The starting design was a nanobody directed at a TetR-type helix-turn-helix protein from Bacillales. All structures and binding outcomes here came from computation, and none was measured. Residues are numbered sequentially along each chain, not by an antibody scheme.

Target: MSPRVSKEHLKQRRADILEAARQVFIEHGYEHTTMKHVMEAADVSRGGLYQYFSNKEDLFEALLEEGLTEETEDSLEKVESYWSLLMQLLFGEDGSPDTEMDPLAPSKLEFFITGRNDERRRAYGEKRYEMGLRIYDDLIKRGQKSGEFSDRYDSELVARSIITFIDGLALDHAILPDEKVKLKEQSALFVDYLKMALDVSSS

Starting nanobody: QVQLQESGGGLVEAGGSLRLSCLGSGLISRFFTMGWFRQAPGKEREFVASISFLGGRINYADSVKGRFTISRDNAKNTVYLQMSSLKPEDTAVYYCAGRRRSGERVWGQGTQVTVSS

A model of the two together, with the target as the first chain:
């Protein structure tokens, strides 16, 4: 008889492996992380790891924030402010730029840059970029149509500048000590740039 | 229809660890932010942790910094709260929350965490 393992127990084991892997990727970066590092950090055997993840790429993709979604299900709900929603999207629930950088961010950048000649990673990177672009663009467009945001600038270009800023901060975080990134100051300044671009009052 | 369901709560000794999971049914990857809140008996619900996926930002309440870690597994439509060095004051019902593109906030039903001294 095969061992009986509940769905909940299997999800717990997978989650434990992913958390250990996350820390390894943060410490070593994508390229220098090996499946052996993950086995050691998660305290699992080779069979225990490969039961869930076939290779490093599969493992890292499971950690990434991006997934394929169906675009047709969202309806406009009651929205107090498109600006507030944009700030929440960028910085989290309270919308304040006074936040921490996800420490995995440099490894995400490394994963896509070093994979620029790999067909799978390029396709995944393009899909991920397009999804993020569409989310920001759609939000900004809605704000322009509602009259909350100026339509002086093309919404897609504003969305692209947001993505560029996020990626630039990930690079800064990869090469500078945390205190020299000036994360909070840079973020606050970028918020001011967005206010000027979208003609949002200071209030 | 997107729903959030928490699991992983329970009774644990002070100093111990728990991992909470928040499973989304439907298109959970359409949330722009997700987070964890908690409510102790007789108190108001309070912020614990949040993650902004496209902005690449994480925030923690001061009371849990260094002890709790929020993370996400997109392939499983699951968000986690890894809790360590638990204290009796961490005893509460823990709620997962997500904010959709529309601005709608979706709450889970909650999972009980009890930390015994």
């Amino acid at each position: 008889m095969s061992p009986r393992v509940s769905k909940e127990h299997l999800k717990q084991r997978r989650a434990d492996i992913l958390e250990a892997a996350r820390q390894v990727f943060i410490e070593h970066g994508y390229e220098h992380t090996t499946m052996k590092h993950v086995m050691e950090a998660a305290d699992v055997s080779r069979g225990g790891l490969y039961q869930y993840f076939s290779n490093k790429e599969d493992l890292f993709e499971a950690l990434l924030e991006e997934g394929l979604t169906e675009e047709t299900e969202d309806s406009l709900e009651k929205v107090e402010s498109y600006w507030s929603l944009l700030m929440q999207l960028l910085f989290g629930e309270d919308g304040s730029p006074d936040t921490e950088m996800d420490p995995l961010a440099p490894s995400k950048l490394e994963f896509f840059i070093t994979g620029r000649n790999d067909e799978r990673r390029r396709a995944y990177g393009e899909k991920r970029y397009e999804m993020g672009l569409r989310i920001y663009d759609d939000l900004i467009k809605r704000g322009q149509k509602s009259g909350e945001f100026s339509d002086r600038y093309d919404s897609e270009l504003v969305a692209r500048s947001i993505i560029t800023f996020i990626d630039g901060l990930a690079l800064d975080h990869a090469i500078l000590p945390d205190e020299k990134v000036k994360l909070k100051e840079q973020s606050a300044l970028f918020v001011d740039y967005l206010k000027m671009a979208l003609d949002v009052s200071s209030s | 229809q997107v729903q959030l369901q928490e699991s992983g709560g329970g009774l644990v000794e002070a100093g111990g660890s728990l991992r909470l999971s928040c499973l989304g049914s439907g298109l959970i990857s359409r949330f722009f932010t997700m987070g964890w809140f908690r409510q102790a008996p007789g108190k108001e619900r309070e912020f614990v942790a949040s993650i902004s996926f496209l902005g690449g930002r994480i925030n923690y309440a001061d009371s849990v910094k260094g002890r709790f870690t929020i993370s996400r597994d997109n392939a499983k439509n699951t968000v986690y709260l890894q809790m360590s060095s638990l204290k009796p004051e961490d005893t509460a019902v823990y709620y997962c929350a997500g904010r959709r593109r529309s601005g709608e906030r979706v709450w889970g039903q909650g999972t009980q965490v009890t930390v015994s001294s």

In the starting model, the nanobody's CDR2 lay against helical target residues including L89, F91, I135 and Y136, and made backbone hydrogen bonds to the target's loop at E100 and D102. CDR1 touched the target's L89 and G92, while CDR3 arginines paired with its E93. The framework leaned on the target's helix around A15. This was the first working design, the best so far, against which a candidate was judged.

The first candidate, L54→H, changed a CDR2 leucine that nestled among the target's L89, G132, I135 and Y136. The variant showed far poorer predicted binding and was dropped. It could not be placed reliably on the target, probably because a polar imidazole suited this greasy pocket badly.

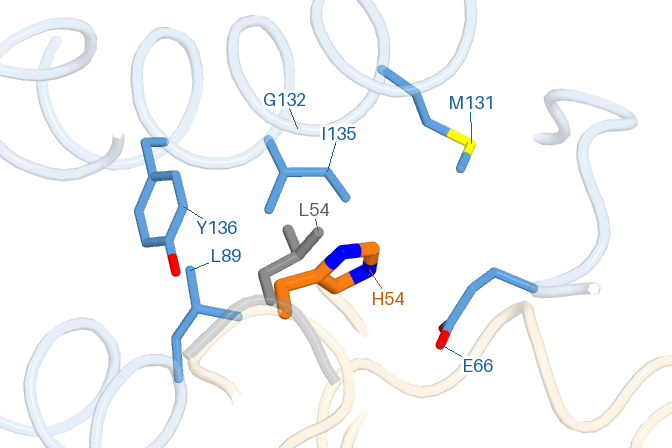
L54→H is shown near target L89, G132, I135 and Y136, with the old side chain gray, the new one orange and target residues blue. Each close-up shows one of several predicted models, with close polar atoms joined by dashes; the text counts only contacts that most of the models share.

G55→T added a side chain next door, where glycine had only grazed the target's L89, L90, Y136 and I166. The prediction flagged it as probably tighter, and it became the working design. The threonine rested against target L90 and hydrogen-bonded to its backbone, apparently filling spare room while supplying a polar partner. Contacts shifted elsewhere too: binder T33 gained a hydrogen bond to target E93, and binder R19 lost its salt bridge to target D16.

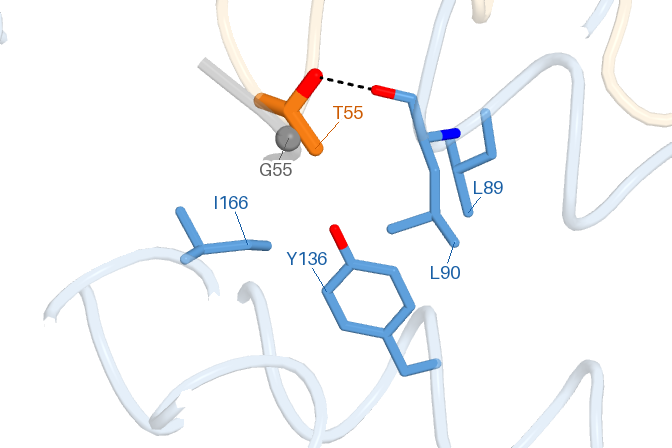
G55→T is shown with target L89, L90, Y136 and I166.

R99→H replaced a CDR3 arginine that hydrogen-bonded to target Q88 and formed a salt bridge with E93. In simulations, the variant was predicted to bind far less favorably than the working design, and it was discarded. No dependable pose emerged. Histidine is shorter and mostly uncharged, so it probably could not serve both partners.

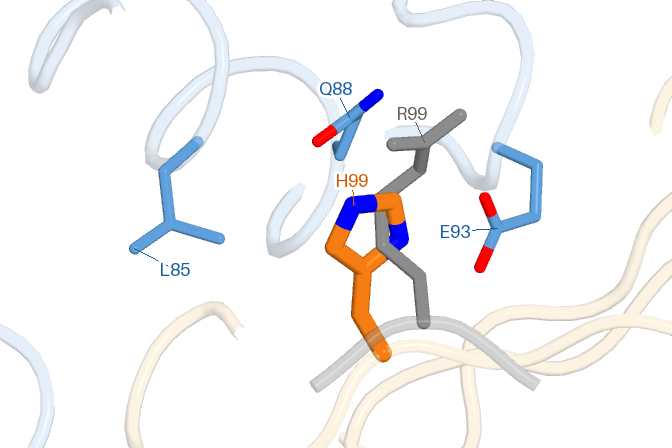
R99→H is shown with target L85, Q88 and E93.

F31→Y/S50→E/S102→Y altered all three CDRs. The binder's F31 had no lasting target contact, S50 touched target E93 and hydrogen-bonded to its backbone, and S102 brushed target V79. Predicted binding was far poorer, and the set was left behind. The model found no convincing complex. A glutamate beside target E93 could have been repelled, but the mutations were not separated.

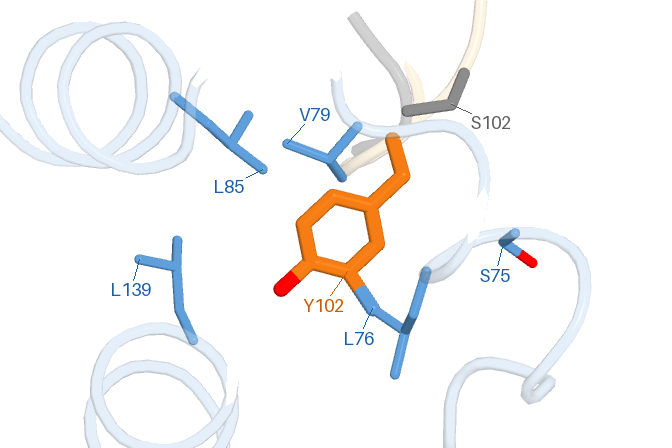
S102→Y is shown with target S75, L76, V79, L85 and L139.

S50→R changed only that serine against the target's E93. It came out of the prediction as probably much looser than the working design and was not kept. Its placement was uncertain, despite a charge complementary to E93. With both arginine and glutamate faring badly, the likelier explanation was that a long side chain crowded the site and sacrificed serine's short hydrogen bond.

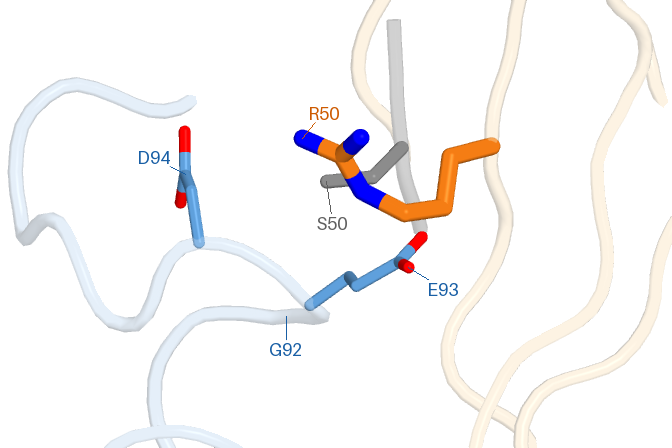
S50→R is shown with target G92, E93 and D94.

Next came F32→Y/I58→H/R101→V. The binder's F32 lay against target L85 and L89, I58 paired backbone to backbone with target E100, and R101 hydrogen-bonded to the backbone of target T69. The variant was computed to bind about as favorably as the working design, which stayed in place. Y32 touched target L89 and I135, H58 kept the backbone pairing and added a hydrogen bond to E100, and V101 only skimmed nearby residues. Either each change was tolerated or gains and losses cancelled.

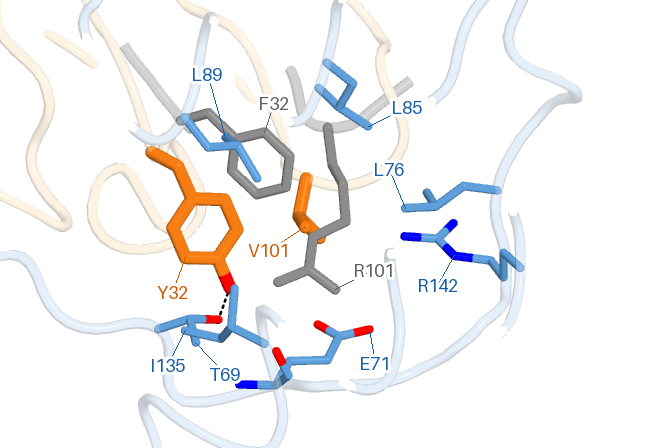
R101→V and F32→Y are shown with target T69, E71, L85, L89 and I135.

R57→F replaced a CDR2 arginine that lay along the target's F91, T99 and L183 and hydrogen-bonded to T99 and S187. This variant showed better predicted binding and was carried forward. The ring kept contact with target F91 and T99 and reached M101 and L169, while binder T55 now met target I166. In so hydrophobic a recess, burying an aromatic ring was probably worth more than the arginine's hydrogen bonds.

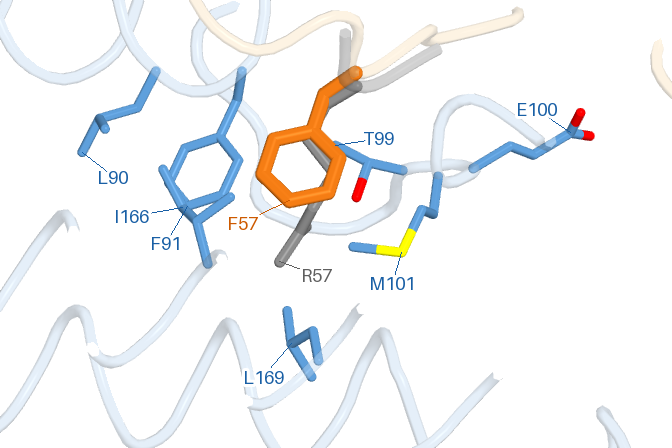
R57→F is shown with target F91, T99, M101, I166 and L169.

T55→V exchanged a hydroxyl for a methyl on the threonine that touched target L90 and I166 and bonded to the L90 backbone. The prediction flagged it as probably far looser, so threonine stayed. Valine still touched both residues but could not make the hydrogen bond. Because the two side chains are nearly the same shape, this comparison pointed to the hydroxyl as the valuable part.

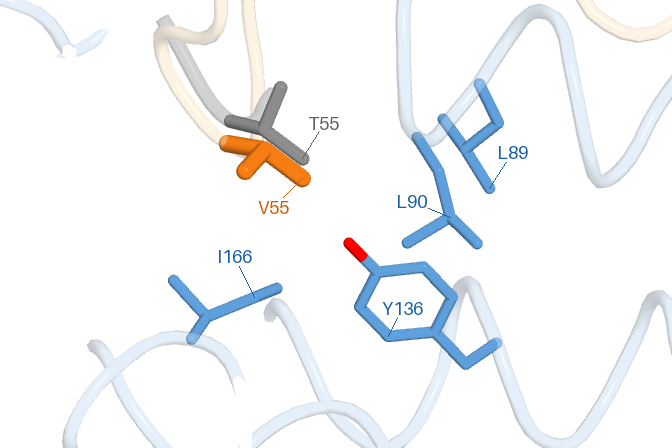
T55→V is shown with target L89, L90, Y136 and I166.

S52→Y/T55→V/R105→N combined that mutation with changes to binder S52, which hydrogen-bonded to the backbone of target L89, and binder R105, which paired with target E93. From simulations it was expected to bind much less favorably, and it was set aside. No trustworthy pose was found. T55→V alone could have accounted for the decline, so little could be concluded about the bulky tyrosine or the lost charge.

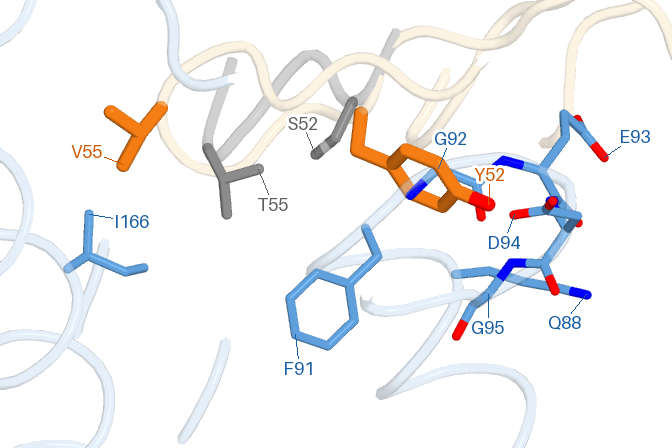
T55→V and S52→Y are shown near target Q88, F91, G92, E93 and I166, with the variant laid onto the earlier design's pose.

F57→W/R99→E/G103→A changed the binder's ring among target F91, T99, M101 and L169, its arginine at target Q88 and E93, and a glycine that grazed target L85. The variant showed far poorer modelled binding and was dropped. Its position on the target was unresolved. Reversing the charge beside E93 was a plausible cause, in keeping with R99→H, though the larger ring or the alanine may have contributed.

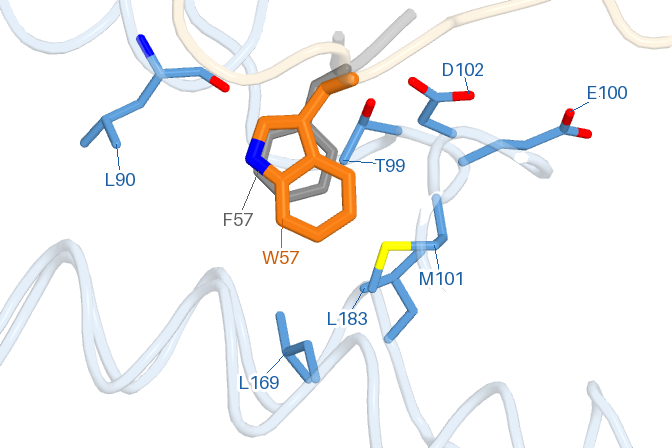
F57→W is shown with target L90, T99, M101, L169 and L183.

T33→L replaced a CDR1 threonine that sat against target G92 and E93 and hydrogen-bonded to the latter. The prediction marked it as probably much looser, and it was not adopted. Leucine touched both residues and Q88 as well, but the hydrogen bond vanished and binder R99 lost its close packing with target Q88. The larger, nonpolar side chain seemed to intrude on a polar network.

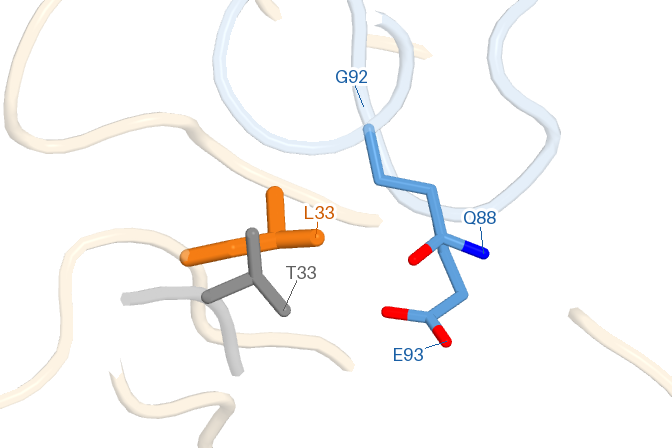
T33→L is shown with target Q88, G92 and E93.

In S52→E/R101→V/R105→G, the binder's serine had been bonded to the backbone of target L89, its R101 had lightly touched target L76, L85 and I135, and its R105 had paired with target E93. The variant was computed to bind far less favorably, leaving the working design unchanged. It yielded no reliable complex. R101→V had appeared in a neutral combination, so suspicion fell more on adding an acid and removing a salt bridge near an acidic loop.

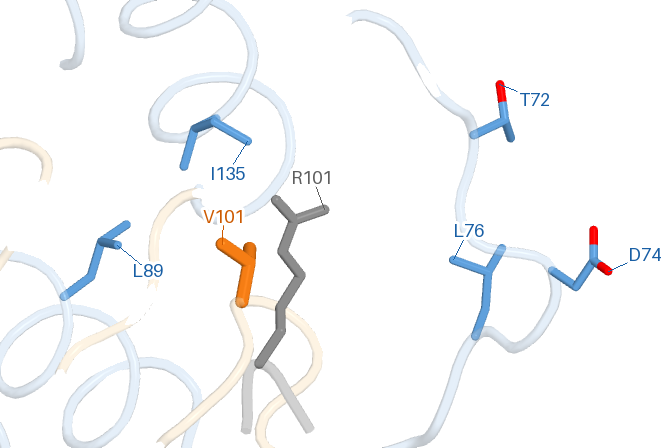
R101→V is shown with target T72, D74, L76, L89 and I135.

M34→V/S52→A/I58→L changed a binder methionine with no persistent target contact, the serine bonded to target L89, and the isoleucine whose backbone paired with target E100. The variant showed better predicted binding and became the working design. V34 stayed out of contact, A52 gave up the hydrogen bond and settled against target F91, and L58 kept the backbone pairing while adding side-chain contact with E100. Binder F32, L54 and F57 also gained contacts with target L85, L68 and I166, respectively. A snugger overall fit may explain the gain, but no single mutation could be credited.

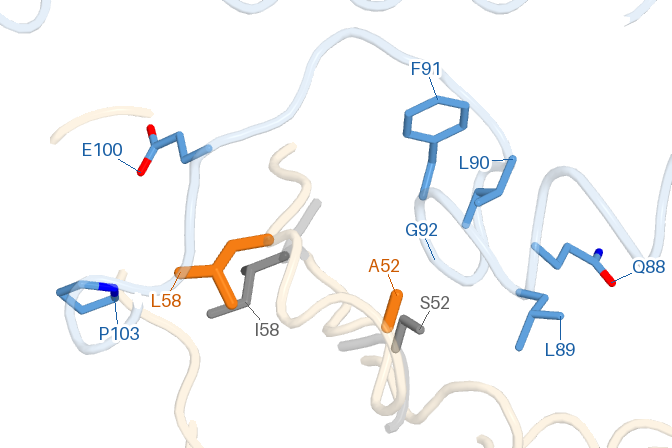
S52→A and I58→L are shown with target L89, F91, G92 and E100.

F32→L trimmed the CDR1 ring that touched target L85, L89 and I135. The prediction flagged it as probably indistinguishable from the working design, and phenylalanine was retained. Leucine kept L85 and L89 but lost I135, suggesting that this patch needed hydrophobic cover more than a particular ring.

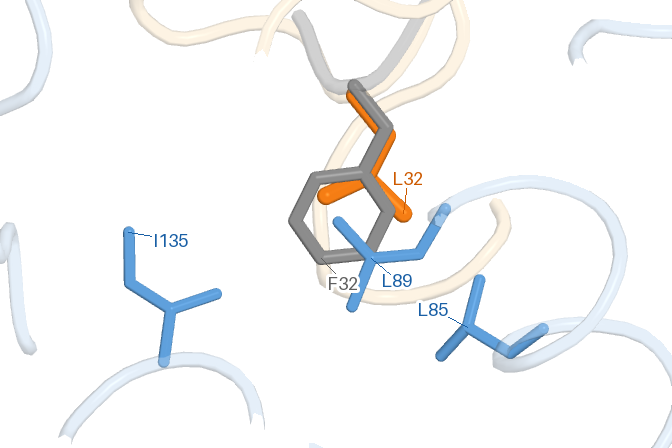
F32→L is shown with target L85, L89 and I135.

G103→A added a methyl to the CDR3 glycine that brushed target L85. In simulations the variant was predicted to bind less favorably, and it was not taken forward. The alanine made no consistent target contact, and binder F32 lost touch with L85. Glycine may have allowed a loop shape that alanine disfavored, though the contacts alone did not settle this.

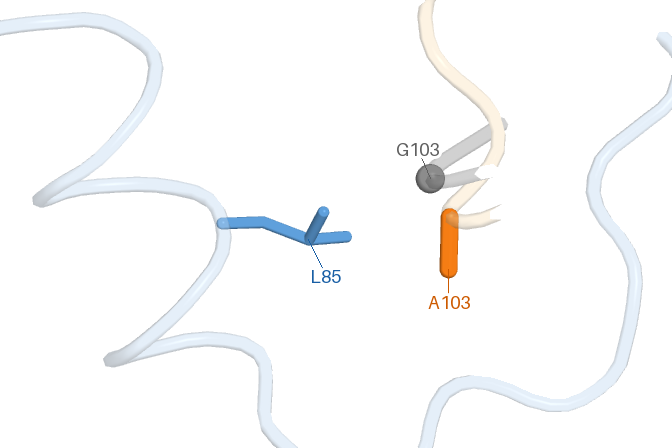
G103→A is shown with target L85.

F57→P/L58→D/R99→Y changed the binder's ring, by now surrounded by target F91, T99, M101, I166, L169 and L183, its leucine along target E100, and its arginine at target Q88 and E93. Predicted binding was far poorer, and the candidate was discarded. No credible pose resulted. Proline may have emptied the recess and bent the backbone, aspartate may have repelled E100, and tyrosine could not form the salt bridge, but their shares were unknown.

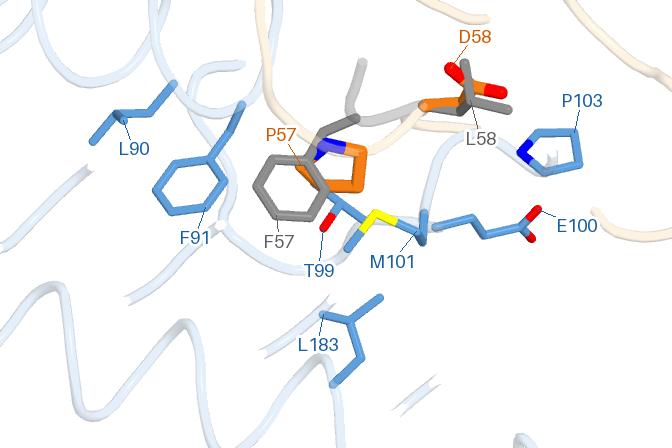
F57→P and L58→D are shown with target F91, T99, E100, M101 and L183, with the variant laid onto the earlier design's pose.

The best design overall carried M34→V/S52→A/G55→T/R57→F/I58→L. It was predicted to bind far better than the start, with a confidently modelled interface.

Final nanobody: QVQLQESGGGLVEAGGSLRLSCLGSGLISRFFTVGWFRQAPGKEREFVASIAFLTGFLNYADSVKGRFTISRDNAKNTVYLQMSSLKPEDTAVYYCAGRRRSGERVWGQGTQVTVSS

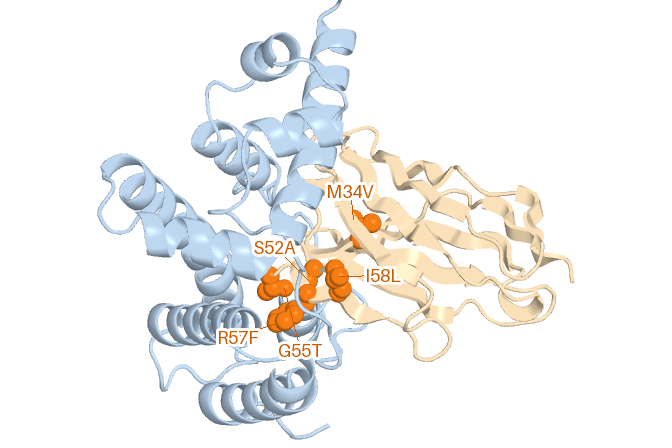
The whole final complex is shown with the target pale blue, the binder pale orange and the side chains that differ from the start as orange spheres.

For this target, the predictions favored a largely hydrophobic CDR2 with precisely placed polar groups. That meant leucine at binder position 54 against target L89, I135 and Y136, phenylalanine at 57 in the recess by F91, M101 and L169, and threonine at 55 to bond with the L90 backbone. Binder positions 56 and 58 paired through their backbones with target D102 and E100. Alanine at 52 and leucine at 58 were favored as part of a set, and position 32 accepted phenylalanine or leucine.

Around the target's E93, the predictions favored small hydroxyl side chains at binder positions 33 and 50 and arginine at 99. The arginine at 105 also paired there, though it was never changed alone. They argued against histidine at 54, losing the hydroxyl at 55, bulk at 33 or 50, and replacing R99 or G103. More tentatively, since the evidence came only from combinations, they disfavored large residues at 52 and new acids facing the target's acidic loop.